# A nanobody against Pseudomonas AcpXL

The starting design was a nanobody (VHH) modelled against a largely helical surface of the Pseudomonas acyl carrier protein AcpXL.

Target: MSASVTEICIESEVIKLLSGYFSTIQRKISRHSRLVEDLNLDSVDVVEIIMIVDEAFNVELPSHEVEAWRSVVDIIHSVEAARGA

Starting design: QVQLVEYGGGSVQAGGYLRLSCVASGSTSDILVMGWYRQAPGKERELVASIISDWMIYYADSVKGRFTISRDNAKNTVYLQMNSLKPEDTAVYYCAALVLRRRVRGYWGQGTQVTVSS

The two are predicted to dock like this:
């Protein structure tokens, strides 16, 4: 075996999706990036991100969790909770 | 099911102001986004402003600095304060709500006419 099987990391996949969404601006995204203050997201951006995440992870994100999002880690936790439930 | 009813449309002179409101009823706890679209004669419907909860907002460039969206979640109501109105703002204004369930579902109000004369 040339390499161990790497567990698919929800964090790295979320960051990859968000980086693709922001590809028109070369901006580094981390789990600590704040959605408004660092990434300048607006409500249209959030809807688009929800649709991308729903498609990629085949999950249903509760509105009350989305309303509480402040940073990328909150998105990651919402996906983890939806997949682990 | 979500039902949306708009209030506050009318006619004003250029430079004037109007305040639109939209009351949601039905299954309102699942509404994530509320917003306003407008459609002028011969033009496509365009997003004017939208809001998630009471704080994350979008404005179209054509209305920034003149229009303000706000939301009272206790009343299931969204408002659009329209200041410094221009004849170009003349349109039917539609309230919209997006529900986040198995898929994103959109609901529309009946529309309210806003007319701005020079």
């Amino acid at each position: 075996m040339s390499a161990s099987v790497t567990e698919i990391c929800i964090e790295s996949e979320v960051i990859k999706l968000l980086s693709g969404y922001f590809s028109t601006i070369q901006r580094k995204i981390s789990r600590h990036s704040r959605l408004v203050e660092d990434l300048n997201l607006d409500s249209v951006d959030v809807v688009e991100i929800i649709m991308i995440v729903d498609e990629a992870f085949n999950v249903e994100l509760p509105s009350h969790e989305v309303e509480a999002w402040r940073s990328v880690v909150d998105i990651i936790h919402s996906v983890e909770a939806a997949r682990g439930a | 099911q979500v039902q949306l009813v708009e209030y506050g449309g009318g006619s004003v002179q250029a430079g004037g102001y109007l305040r639109l409101s939209c009351v949601a009823s039905g299954s309102t706890s699942d509404i994530l986004v509320m917003g306003w679209y407008r459609q002028a004669p011969g033009k496509e419907r365009e997003l004017v402003a939208s809001i998630i909860s009471d704080w994350m907002i979008y404005y179209a460039d054509s209305v920034k600095g003149r229009f303000t969206i706000s939301r009272d979640n206790a009343k299931n109501t969204v408002y659009l304060q329209m200041n410094s109105l221009k004849p170009e703002d003349t349109a039917v204004y539609y309230c919209a709500a997006l529900v986040l369930r198995r898929r994103v579902r959109g609901y529309w109000g009946q529309g309210t006419q806003v007319t701005v004369s020079s």

Residues are numbered sequentially along each chain, without an antibody numbering scheme. All structures were predicted, and the binding outcomes were computed from them, not measured.

The binder's CDR2 lay across target residues Asp42 to Val46, with Ser50 and the Tyr58 backbone hydrogen-bonded to target Ser43. CDR1 met target Ser63 and Val66, while CDR3 reached Val47, Ile50, Glu60 and Leu61. Each design was made from, and compared with, the best so far, called the parent sequence.

## CDR2 and the flanking loops

In the S50A+I51T+I52L+Y58F variant, the predicted interaction with the target was weakened, and no reliable pose emerged. The edits removed the hydroxyls of Ser50 and Tyr58, made the marginal Ile51 polar and reshaped Ile52. Losing the Ser50 side-chain bond to target Ser43 may have mattered, but it was not tested alone.

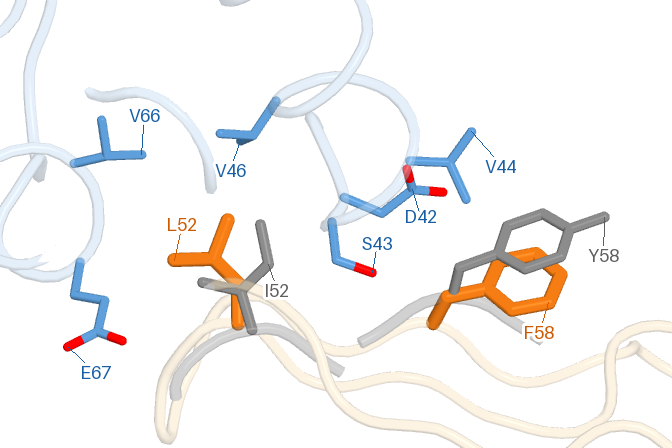
I52L and Y58F near target Asp42, Ser43, Val44 and Val46, with old side chains gray, new ones orange and target residues blue. These views use one predicted model apiece and draw its polar contacts as dashes; the text follows the consensus of the predictions, so the two can differ.

With L32Q+W55Q+Y58W+L98I, predicted affinity fell sharply, again without a dependable pose. Binder Leu32 and Trp55 had rested on target Val66 and Val36, respectively, and polar glutamine plausibly suited those surfaces poorly. The edits at 58 and 98 could also have contributed.

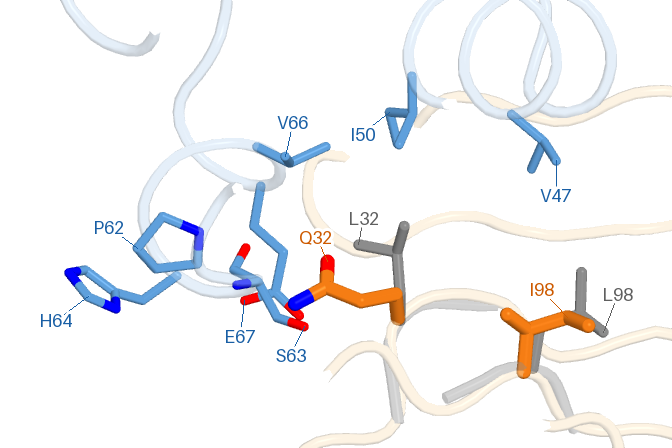
L32Q and L98I, laid onto the parent pose, near target Val47, Ile50, Ser63 and Val66.

The W55A variant looked like a better binder in the models and became the parent sequence. Trp55 had packed against target Val36 and Arg70, which alanine only grazed. Binder Met56 traded target Asp42 and Ser43 for Leu41 and Glu67, while Ser53 lost Glu67. The gain may have come from Met56 settling differently.

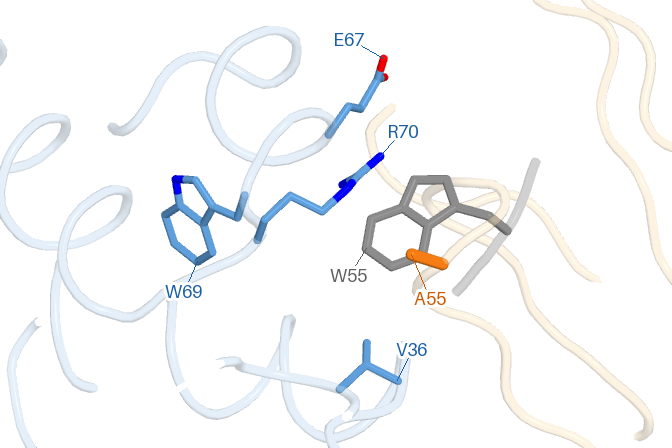
W55A beside target Val36, Glu67, Trp69 and Arg70.

The CDR3 edit L98W weakened predicted binding. Leucine had sat against target Val47, whereas tryptophan made no consistent contact, perhaps because its rigid ring did not fit there.

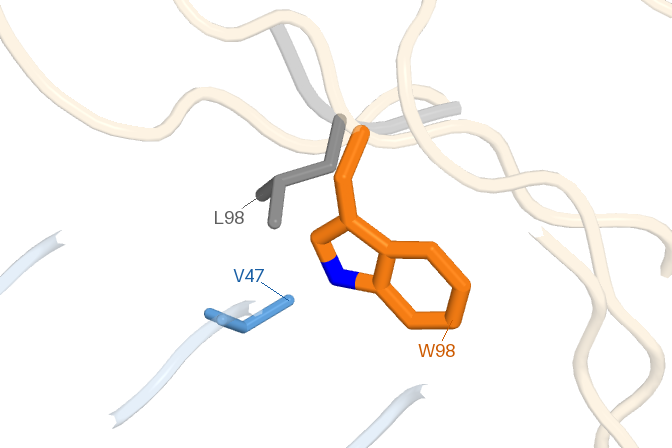
L98W beside target Val47.

Under L32D+M56L+L100A+R102L, predicted affinity went down. Asp32 put a charge where leucine had covered target Val66, and lost that contact. Leu56 kept only target Val46, Ala100 still met Ile50, and Leu102 lacked the earlier backbone bond to Glu60. New contacts with target Ser63, Val47 and Met51 did not compensate.

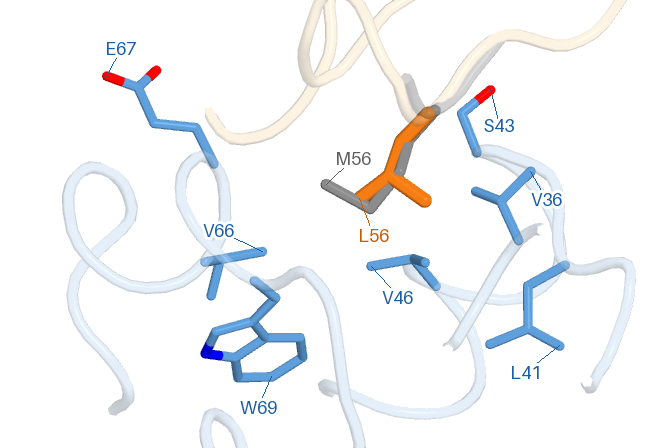
M56L among target Val36, Leu41, Val46 and Glu67.

## The Ser43 region and its neighbours

In the Y58P variant, the modelled interaction was greatly weakened, and the binder could not be placed with confidence. Tyr58 had packed on target Asp42 and Val44 and bonded to Ser43 through its backbone. Proline lacks an amide hydrogen and restricts the backbone, so it probably disrupted that arrangement.

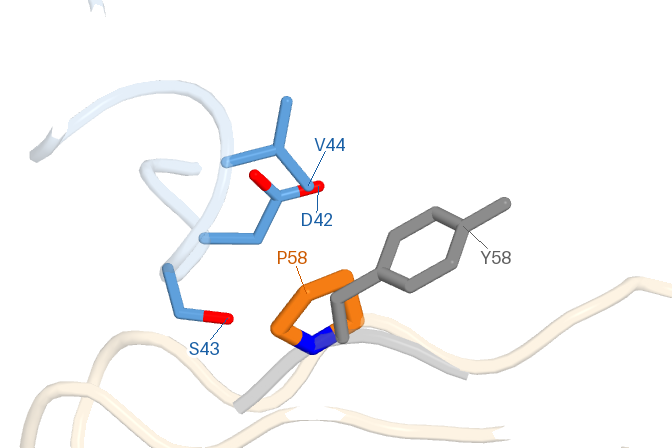
Y58P, laid onto the parent pose, beside target Asp42, Ser43 and Val44.

D30Y+I57M+L100F+R101I brought a steep fall in predicted affinity and left the pose uncertain. Aromatic rings replaced Asp30, whose backbone had bonded to target Ser63, and Leu100, which had met Ile50. Binder Ile57 and Arg101 had been peripheral. The contacts did not single out a cause.

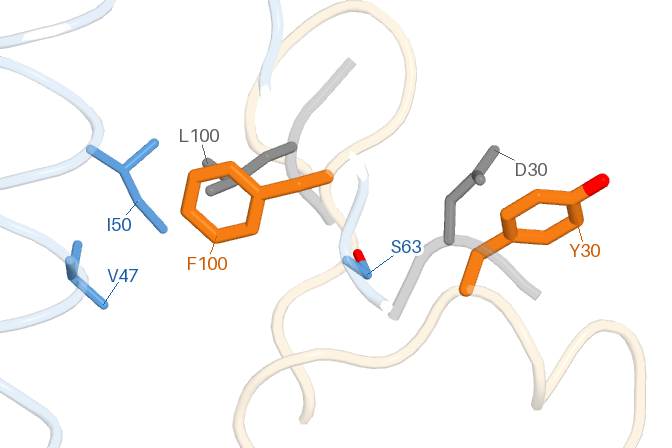
L100F and D30Y near target Val47, Ile50 and Ser63.

The L32I+I52T+I57R+Y58H variant looked like a much worse binder than the parent sequence, with no convincing modelled pose. Threonine offered less nonpolar surface where Ile52 had covered target Val46, and histidine shrank the ring against Val44. Either could have hurt, as could the new branching at 32 or charge at 57.

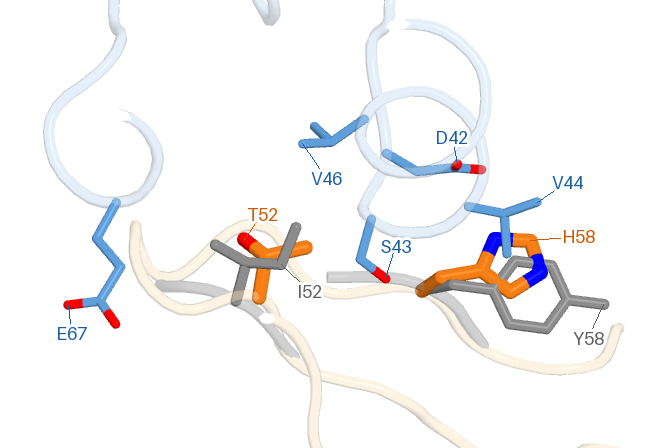
Y58H and I52T, laid onto the parent pose, near target Asp42, Ser43, Val44 and Val46.

I52L in CDR2 left predicted binding about as it was, and was not kept. Leucine held target Val46 but gave up Ser43 and Glu67. Elsewhere, binder Met56 gained target Val36 and Asp42, and Arg102 lost its bond to Glu60, among other shifts that apparently balanced out.

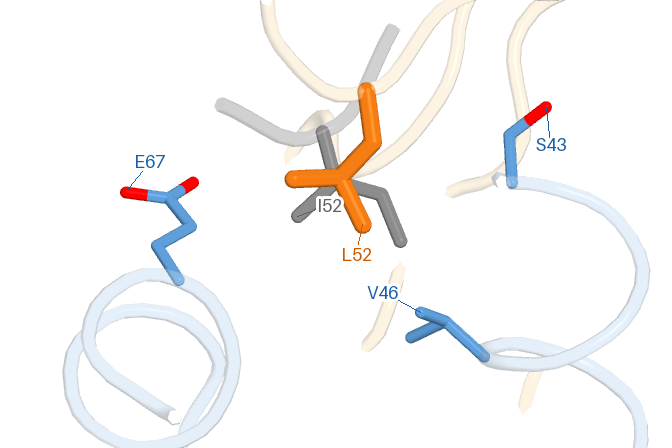
I52L beside target Ser43, Val46 and Glu67.

Under L32I+S50Y+I57T+R101K, predicted affinity dropped a long way, and no trustworthy pose remained. Tyrosine was probably too large to reproduce the close bond between binder Ser50 and target Ser43, although the other edits left the cause open.

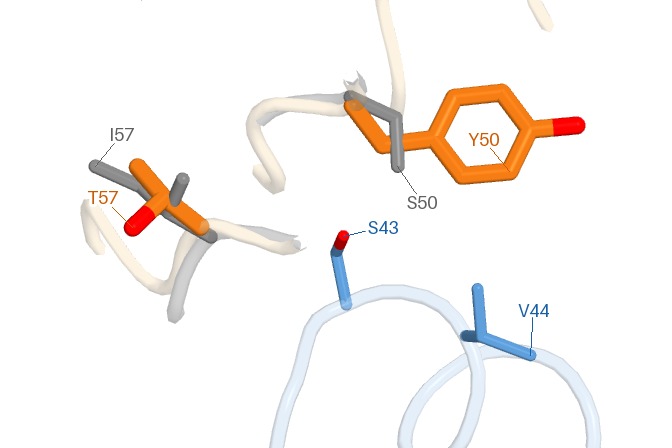
S50Y and I57T, laid onto the parent pose, near target Ser43 and Val44.

In the S50V+I52R+I57V+Y58M variant, the computed interaction was much weakened and the pose was unresolved. Val50 had no hydroxyl for target Ser43, Arg52 brought charge to a position facing Val46, and Met58 removed the ring over Asp42 and Val44. Their effects could not be separated.

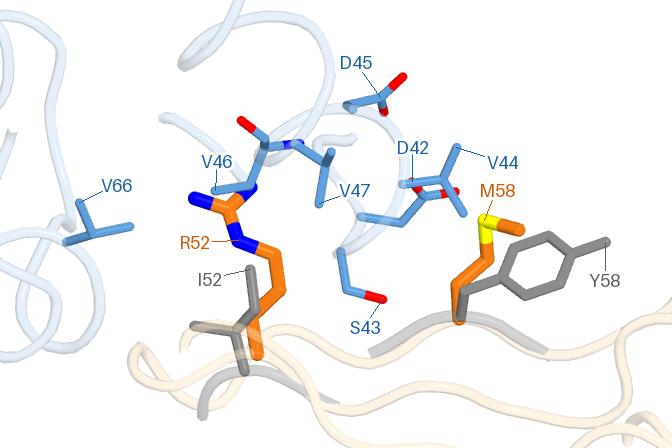
I52R and Y58M, laid onto the parent pose, near target Asp42, Ser43, Val44 and Val46.

## Around target Val46

With M56F, predicted affinity rose, and this design became the parent sequence. Methionine had touched target Leu41, Val46 and Glu67. Phenylalanine kept Leu41 and Val46 and added Leu35, Val36, Ser43 and Trp69, while binder Ser53 regained Glu67. The broad ring seemed to fill a mostly hydrophobic pocket that the slimmer chain had only partly occupied.

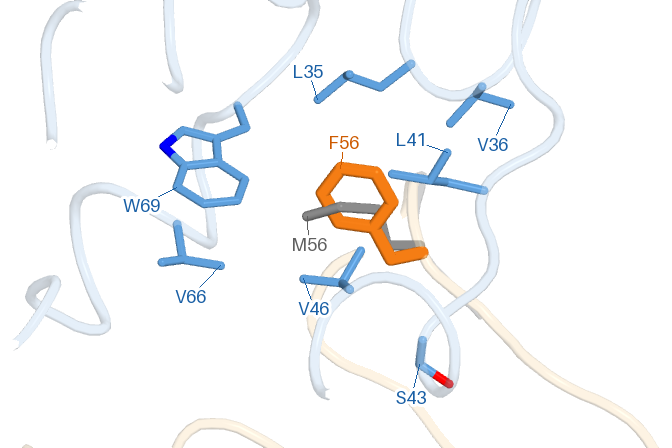
M56F among target Leu35, Val36, Leu41, Val46 and Trp69.

The L32I+S53R+Y58F+R101K variant looked far worse in the predictions and had no reliable pose. Arg53 might have paired with target Glu67, which Ser53 had touched, and Phe58 kept an aromatic ring. The parent's contacts did not explain the size of the loss.

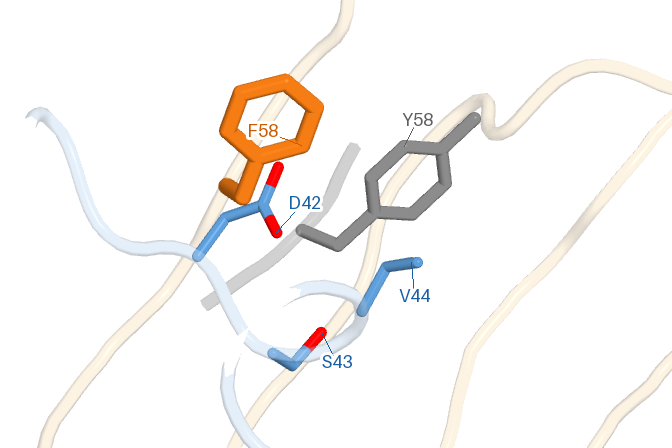
Y58F beside target Asp42, Ser43 and Val44.

I52M in CDR2 greatly weakened predicted binding. Methionine kept target Val46 and reached Val66 in place of Ser43 and Glu67, while binder Phe56 lost target Trp69. Since leucine had been tolerated in an earlier parent, the longer chain may have unsettled the neighbouring ring.

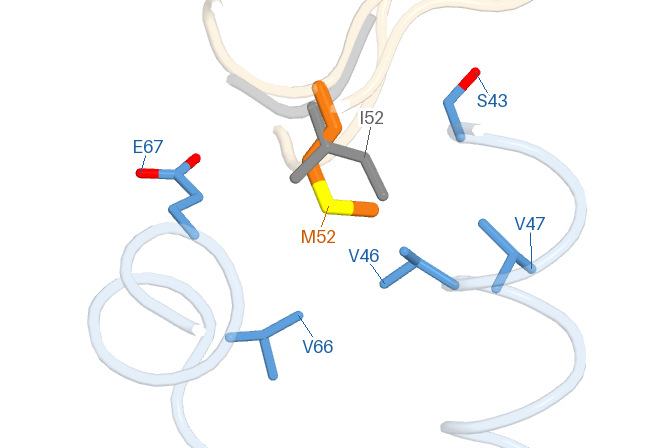
I52M near target Ser43, Val46, Val66 and Glu67.

## The Val47–Met51 helix face and CDR2

Under A55W+I57L+L100F+V104I, predicted affinity went up, and all four edits entered the parent sequence. The restored Trp55 again packed on target Val36 and Arg70. Phe100 covered Val47 as well as Ile50, Ile104 kept valine's contact with Met51, and Leu57 stayed peripheral. Wider hydrophobic coverage was a plausible reason, but no edit could be credited alone.

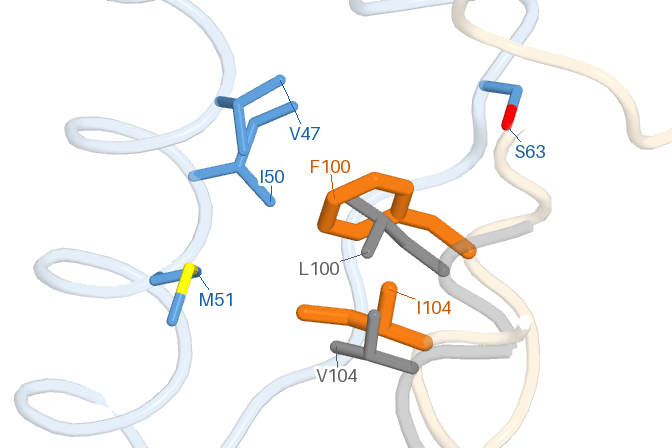
L100F and V104I near target Val47, Ile50 and Met51.

In the F56V variant, the predicted interaction was severely weakened. Valine touched only target Asp42 and Ser43, leaving Leu35, Val36, Leu41, Val46 and Trp69. It was apparently too short to reach into the pocket.

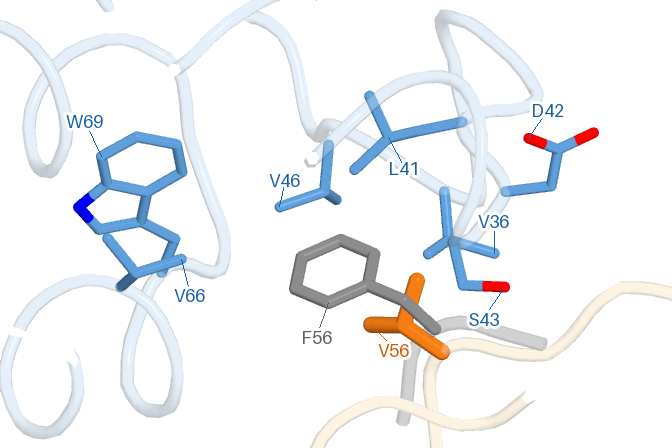
F56V near target Val36, Leu41, Asp42, Ser43, Val46 and Trp69.

With L32V+W55V+L57I+Y58N, predicted affinity fell. Val32 lost target Val66, Val55 lost Arg70 and only brushed Val36, and Ile57 remained marginal. Asn58 kept the tyrosine's contacts and added a hydrogen bond to target Asp42, which was evidently not enough to offset the other changes.

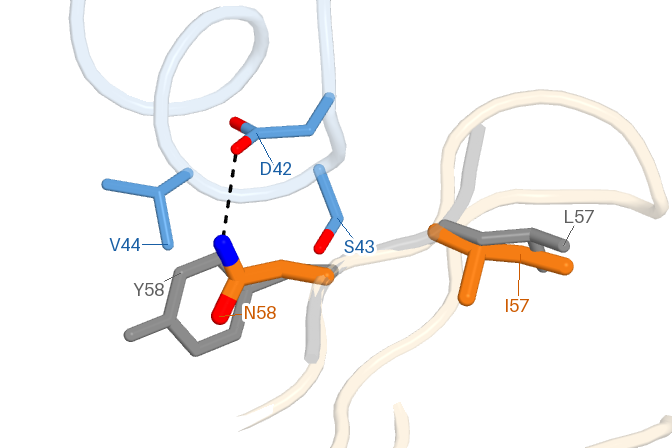
Y58N and L57I near target Asp42, Ser43 and Val44.

## The whole interface

The best design carried M56F+I57L+L100F+V104I relative to the start, with Trp55 back in place. It was predicted to bind far better than the starting design, with a confidently modelled interface.

Final design: QVQLVEYGGGSVQAGGYLRLSCVASGSTSDILVMGWYRQAPGKERELVASIISDWFLYYADSVKGRFTISRDNAKNTVYLQMNSLKPEDTAVYYCAALVFRRRIRGYWGQGTQVTVSS

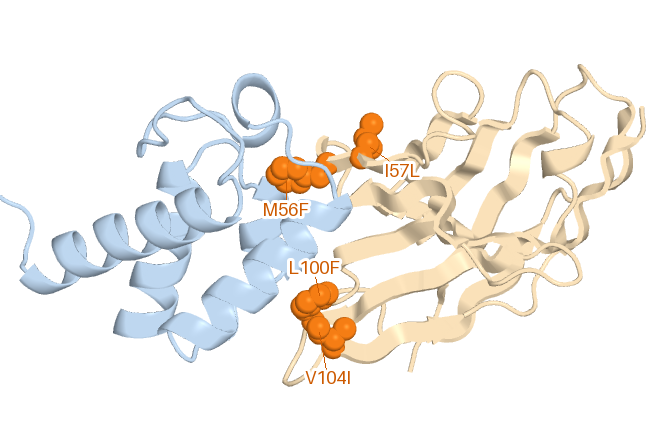
The final complex, with the target pale blue, the binder pale orange and side chains that differ from the start as orange spheres.

The predictions favored, most clearly, a large aromatic side chain at binder position 56, filling the pocket of target Leu35, Val36, Leu41, Val46 and Trp69. Beside it, they favored isoleucine at 52 against Val46, with leucine tolerated in the Met56 background. Ser50 and Tyr58 held the Ser43 region, and every design that changed either fared worse, though only Y58P was tested alone.

Around this core, the models favored Leu32 on target Val66, Leu98 left unchanged, and nonpolar residues at 100 and 104 along Val47, Ile50 and Met51. Position 55 appeared to depend on context: alanine beat tryptophan beside Met56, yet the best design paired tryptophan with Phe56. The clearest things to avoid were valine at 56, methionine at 52, proline at 58 and tryptophan at 98.